User: The target is a ribosomal protein L7/L12 C-terminal domain-containing protein from Nocardiopsis.

Target sequence: MAGLFGRSPKIPRDVVPLTEDAIAQARELVRQGKQINAVKVIREQSGMGLAEAKAMADALREGRQVPVAPAPGMSLADRVRRLRGEDRIADAVRLVATETGMTEAEAALFIEHLA

Starting binder: MSVAEQLRAIAREVREEPEDEPEAIERVAKRFARILKRSGLVPADQVARHVRIFEEFAYDSGNPRHDMSYFLEPYARRIERLERRRRRRRRRRR

Computed backbone of the complex, before any changes:
């Protein structure tokens, strides 16, 4: 099921990872057949070069995995605090456990006391 | 002292330390990384990633000392589990 899309394609060294929002916007444009517009969005949102942006847009068109930047203001801490603010405690616990190797019980202890 | 106990000692020191400045966070993060690296219990790439996560929670915190301490305490429990597993493997080989 994930095998076709789980492979790590070769992306040029100078590729700047994109935020989730930029990827979603570019992917939608690619879905509409607006490949050139997707390239422009990628360049504007990241500042990467034309060749790199075209490679990124091609990866999105082909359904390949692309590097996702943690948003500059979306550290793991930001994501966890956001989930907690949405009352999604179980999701926050799972995220910490996954990223740190803690058990969910250990991660819950941390989340419970997190300021 | 065990690796887990070393981490718990840091957690206690951090709670008692009067400073919340960025330099204190960096000092604690370096100690955390050094302990993990020397332990051999956590792969080097995971050490770097877990220390970065620790720093992110501290730098984004309104109470860095508190959050550093409460990260290290449950993480020490994780390390204790890894220590126990390593000891069991070594006993079975004797």
């Amino acid at each position: 099921m994930a095998g076709l899309f789980g492979r790590s394609p070769k992306i040029p060294r100078d590729v700047v990872p994109l935020t989730e929002d930029a990827i979603a916007q570019a992917r939608e444009l690619v879905r509409q057949g607006k490949q050139i517009n997707a390239v422009k969005v990628i360049r504007e949102q990241s500042g990467m070069g034309l060749a790199e942006a075209k490679a990124m847009a091609d990866a999105l068109r082909e359904g390949r995995q692309v590097p996702v930047a943690p948003a500059p203001g979306m550290s793991l801490a930001d994501r966890v605090r956001r989930l907690r603010g949405e009352d999604r405690i179980a999701d926050a616990v799972r995220l910490v456990a996954t990223e740190t190797g803690m058990t969910e019980a250990e991660a819950a202890l941390f989340i419970e006391h997190l300021a | 002292m065990s690796v887990a106990e070393q981490l718990r000692a840091i957690a206690r020191e951090v709670r008692e330390e009067p400073e919340d400045e960025p330099e204190a966070i960096e000092r604690v993060a370096k100690r955390f990384a050094r302990i993990l690296k020397r332990s051999g219990l956590v792969p080097a790439d995971q050490v770097a990633r877990h220390v970065r996560i620790f720093e992110e929670f501290a730098y984004d915190s309104g109470n860095p000392r508190h959050d550093m301490s409460y990260f290290l305490e449950p993480y020490a429990r994780r390390i204790e589990r890894l220590e126990r597993r390593r000891r069991r493997r070594r006993r079975r080989r004797r």

Advisor: All structures and binding effects here are computed estimates, untested by experiment.

User: In what direction, if any, would Phe57→Trp move binding?

Advisor: Sharply downward, by prediction. Phe57, on the binder's third helix, nestles among the target's Leu76, Ala77, Val80, Phe110 and Leu114. With tryptophan, no reliable binding arrangement emerges, perhaps because its larger ring overfills this hydrophobic pocket.

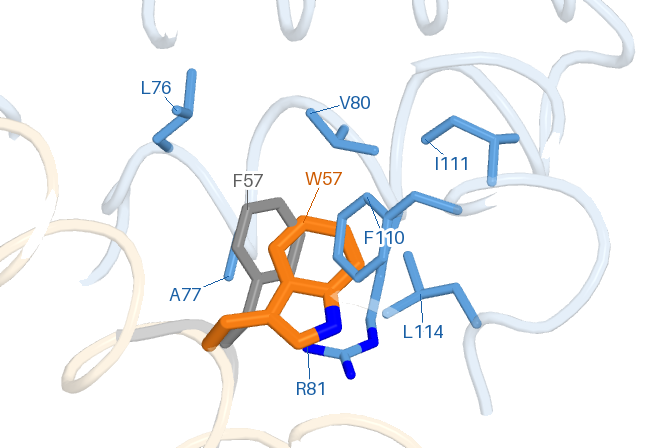
Phe57→Trp overlaid on the earlier pose near target Leu76, Val80 and Phe110, with the old side chain gray, the new one orange and target residues blue. Only one of the repeated predictions is pictured each time, with dashes for its possible hydrogen bonds; the text follows the consensus of the predictions, so the two can differ.

User: Should Phe71→Pro be considered a downgrade from the current lead?

Advisor: Yes, a large predicted downgrade. Phe71, on the binder's fourth helix, rests against target Thr100, Met102 and Phe110. Proline removes that ring and may distort the helix, and the variant's placement becomes uncertain.

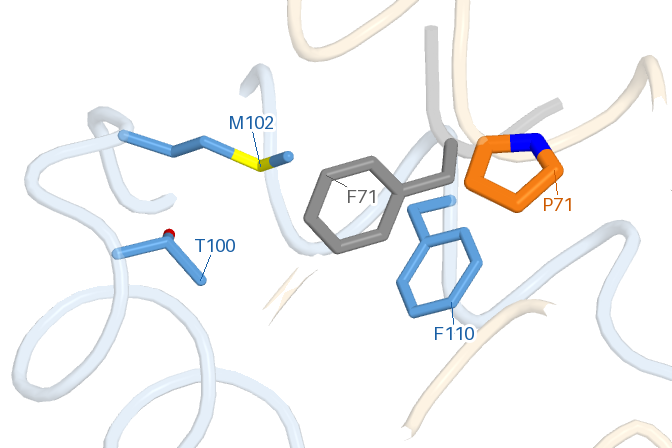
Phe71→Pro overlaid on the earlier pose, with target Thr100, Met102 and Phe110.

User: Say whether Phe57→Arg hurts or helps.

Advisor: It is predicted to hurt badly, again leaving no dependable docking. Burying a charge in a hydrophobic pocket is costly. Together with tryptophan, this suggests the site needs both nonpolar character and a close fit.

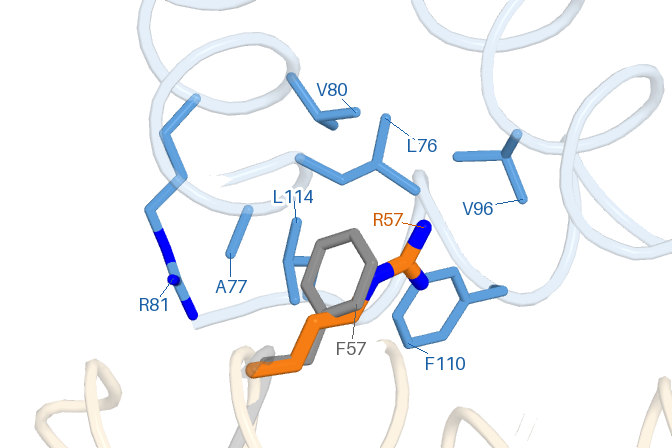
Phe57→Arg overlaid on the earlier pose, with target Leu76, Val80, Phe110 and Leu114.

User: Which way would Ser61→Arg move binding?

Advisor: Downward, in the models. This binder loop serine only grazes target Arg81 and Ala115, whereas arginine presses against that Arg81, probably repelling it. Binder Asp60 gains a salt bridge to target Arg81 but loses its hydrogen bond to target Ser75, and binder Asp67 no longer rests against target Ala115.

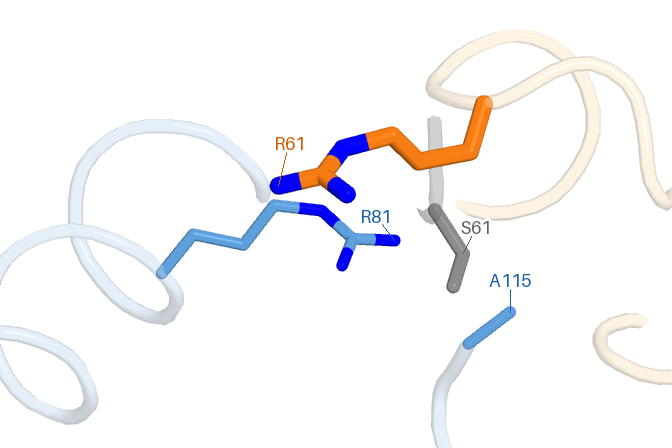
Ser61→Arg beside target Arg81 and Ala115.

User: Is Tyr75→Lys a downgrade?

Advisor: Yes, a steep one is expected. Tyr75, on the binder's fourth helix, lies against target Met102, and the lysine variant cannot be placed with confidence. A flexible, charged chain probably covers methionine less well than an aromatic ring.

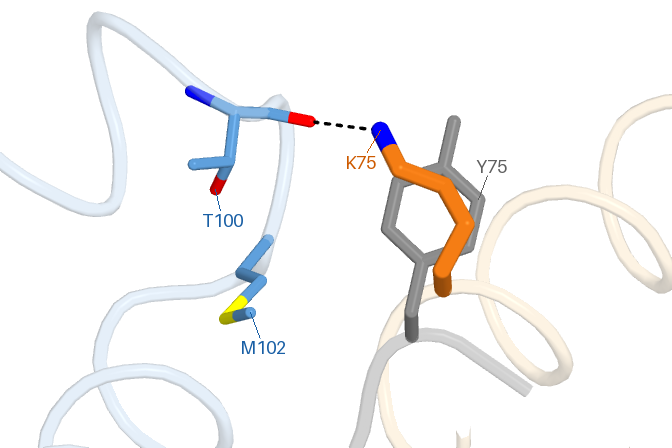
Tyr75→Lys near target Thr100 and Met102.

User: Does Arg81→Asp in the binder hurt or help?

Advisor: Neither, by prediction, so the current lead stays. This fourth-helix arginine forms a salt bridge with target Glu106, while aspartate makes no lasting contact. Binder Arg78 takes over the bridge and reaches target Met102, which may compensate, though it gives up hydrogen bonds to the backbone of target Thr100 and Gly101.

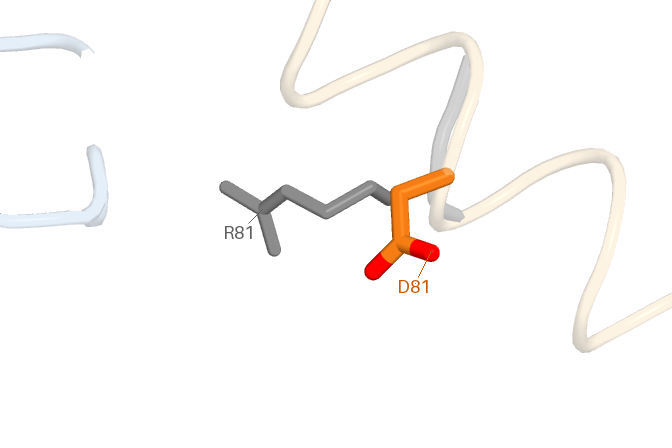
Binder Arg81→Asp, with the old binder overlaid on the new pose and no target residue near enough to draw.

User: Where would Phe71→Ser take binding?

Advisor: Far downward, computationally, with no trustworthy complex. Serine distorts helices less than proline, so the shared loss of the ring against target Thr100, Met102 and Phe110 probably matters in both variants.

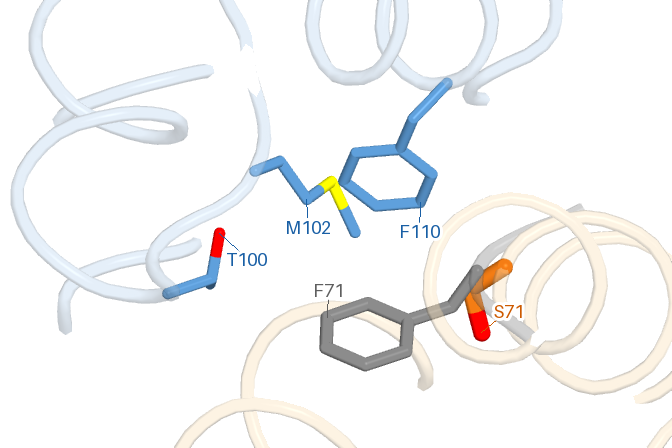
Phe71→Ser overlaid on the earlier pose, with target Thr100, Met102 and Phe110.

User: Would Ile53→Leu count as a downgrade?

Advisor: Yes, a predicted downgrade. Ile53, on the binder's third helix, touches target Leu76, Glu99 and Thr100, and leucine loses Thr100. Binder His50 also loses its hydrogen bond to that threonine's backbone, and binder Phe57 parts from target Leu76. The two side chains are equal in size, so branching seems to matter.

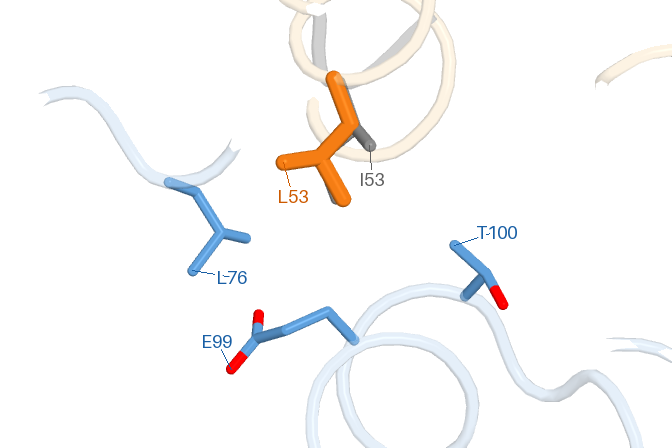
Ile53→Leu among target Leu76, Glu99 and Thr100.

User: Say whether Glu56→Ala hurts or helps.

Advisor: The models say it hurts. This third-helix glutamate leans on target Ser75 and hydrogen-bonds to the backbone of target Leu76, plausibly capping the start of that helix. Alanine cannot do so and merely brushes target Ala77. Binder Asp60's bond to Ser75 also disappears.

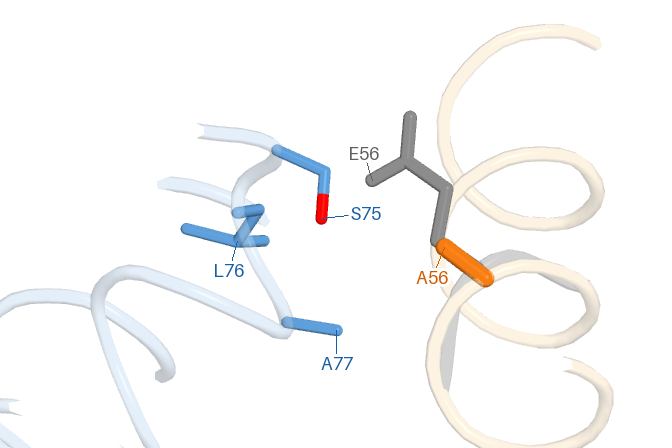
Glu56→Ala beside target Ser75, Leu76 and Ala77.

User: In what direction would binder Arg81→Asn move binding?

Advisor: Steeply downward, by prediction. The salt bridge to target Glu106 dwindles to a faint touch. Aspartate also loses that bridge, yet is tolerated. Binder Arg78 steps in only in that variant, which might be the difference, but the contacts do not settle it.

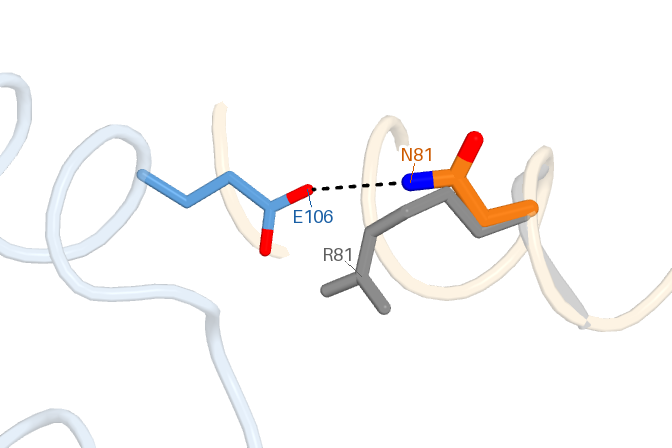
Binder Arg81→Asn near target Glu106, with the old binder overlaid on the new pose.

User: Is Arg49→Phe a step down from the current lead?

Advisor: Yes, a modelled step down. This third-helix arginine only skims target Glu99, while phenylalanine sits against it. The added contact does not explain the decline, though a positive charge may suit an acidic neighbor better.

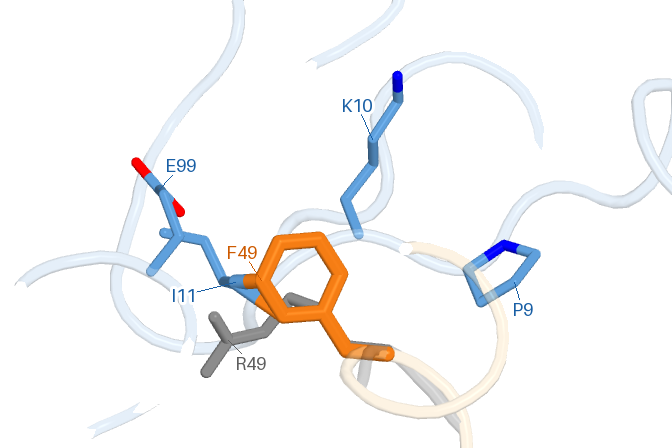
Arg49→Phe near target Pro9, Lys10, Ile11 and Glu99, with the old binder overlaid on the new pose.

User: Does Tyr75→Val hurt or help?

Advisor: It is expected to hurt greatly. Valine loses the tyrosine's hold on target Met102, and the binder shifts. Its His66 gains contact with target His113, but its His50, Pro74 and Arg78 lose interactions with target Thr100, Phe110 and Glu106, respectively. Taken with lysine, this suggests the position needs a broad ring.

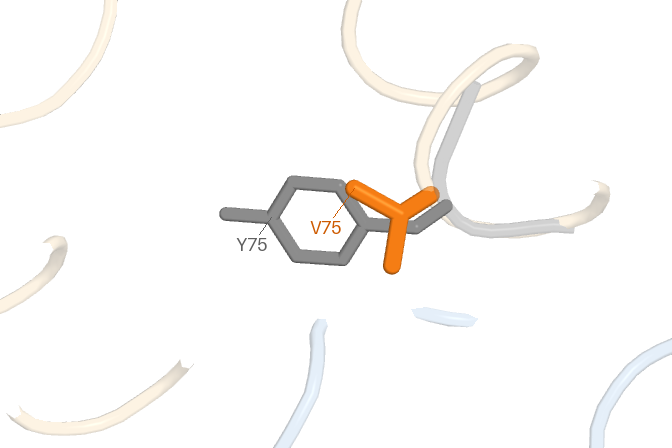
Tyr75→Val, with the old binder overlaid on the new pose and no target residue near enough to draw.

User: Which way, if any, would Asp60→Gln move binding?

Advisor: Predicted binding stays about level, and the replacement is not kept. This third-helix aspartate hydrogen-bonds to target Ser75 and touches target Ala77, but sits near the like-charged target Asp78. Glutamine bonds to both Ser75 and Asp78 while losing Ala77, so the changes may cancel.

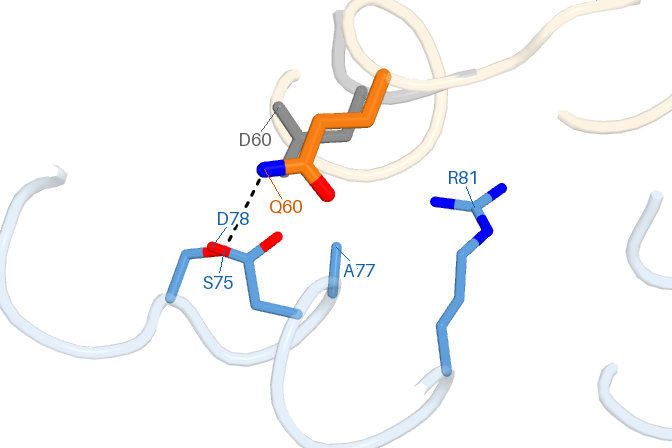
Asp60→Gln near target Ser75, Ala77, Asp78 and Arg81.

User: Should Tyr70→Arg be considered a downgrade?

Advisor: Yes, according to the predictions. Both side chains lie against target His113 from the binder's fourth helix, so the contacts leave the decline unexplained. A rigid ring may simply suit histidine better.

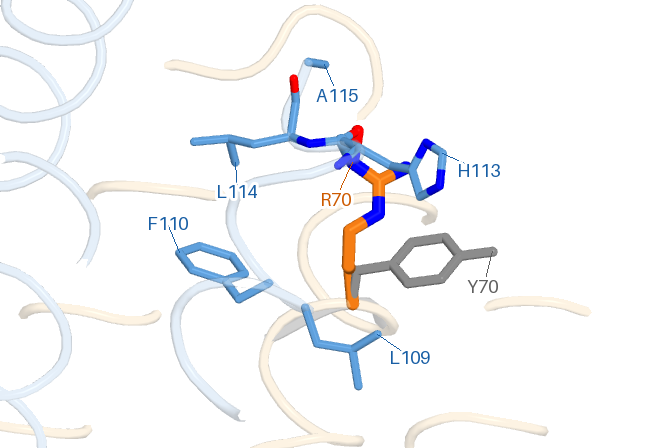
Tyr70→Arg near target Leu109, Phe110 and His113.

User: Say whether Gly62→Pro hurts or helps.

Advisor: It is predicted to help, and this variant becomes the current lead. Glycine, in the loop between the binder's third and fourth helices, has no persistent target contact. Proline settles against the target's last residue, Ala115, and may also stiffen the loop.

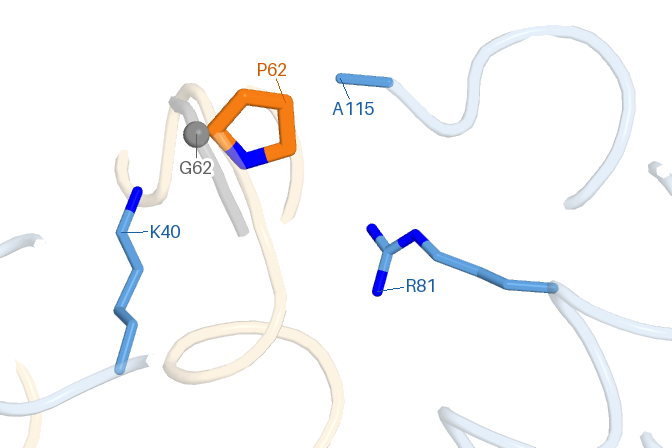
Gly62→Pro near target Lys40, Arg81 and Ala115, with the old binder overlaid on the new pose.

User: With Pro62 in place, where would Pro74→Ser take binding?

Advisor: Upward, by prediction, so it joins the current lead. Proline in the binder's fourth helix touches target Met102, Glu106 and Phe110. Serine keeps Met102 and hydrogen-bonds to the backbone of the other two. Binder Arg78 now reaches Met102 and binder Arg81 engages target Gly101 and Thr103, though binder Arg49 loses a bond to target Glu99's backbone. The new hydrogen bonds and a less strained helix may both contribute.

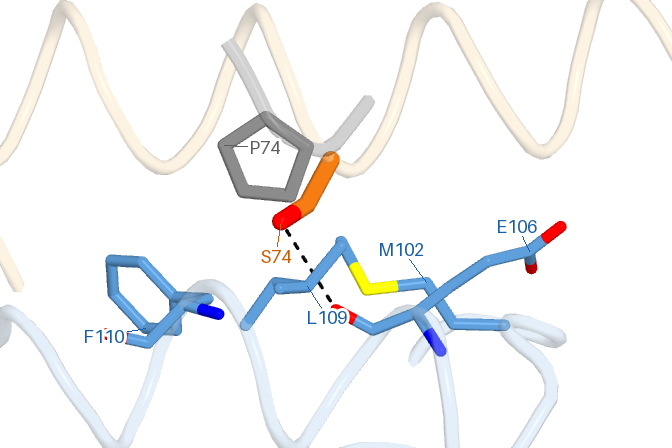
Pro74→Ser beside target Met102, Glu106, Leu109 and Phe110.

User: Which design is best overall, and what does this target want?

Advisor: The Gly62→Pro/Pro74→Ser design has a confidently modelled interface and is predicted to bind far better than the starting binder.

Final sequence: MSVAEQLRAIAREVREEPEDEPEAIERVAKRFARILKRSGLVPADQVARHVRIFEEFAYDSPNPRHDMSYFLESYARRIERLERRRRRRRRRRR

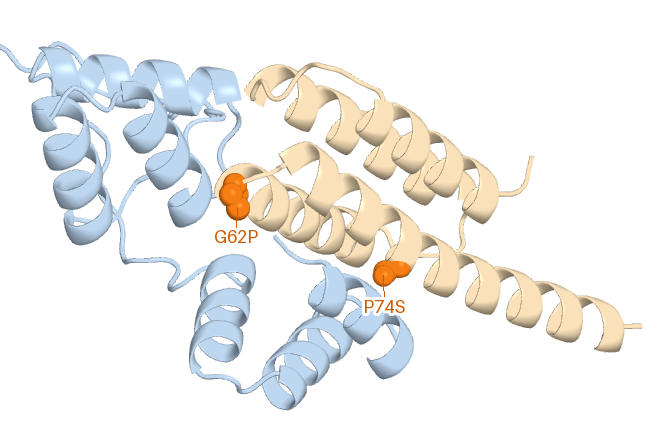
The final complex, with the target pale blue, the binder pale orange and the side chains of Pro62 and Ser74 as orange spheres.

The predictions favor an aromatic core on the binder: Phe57 in the target's pocket around Leu76, Val80 and Phe110, with Phe71 and Tyr75 over target Met102. Around it, they favor the binder's branched Ile53 against target Thr100, Glu56 bonding to target Leu76's backbone, Tyr70 against target His113, and Arg49 near target Glu99. They also prefer proline at binder position 62 and a small hydrogen-bonding serine at 74.

Binder position 60 accepts aspartate or glutamine, and 81 accepts arginine or aspartate but not asparagine. The models argue against enlarging Phe57, swapping core rings for small or charged side chains, and placing a positive charge at binder position 61, beside the target's Arg81.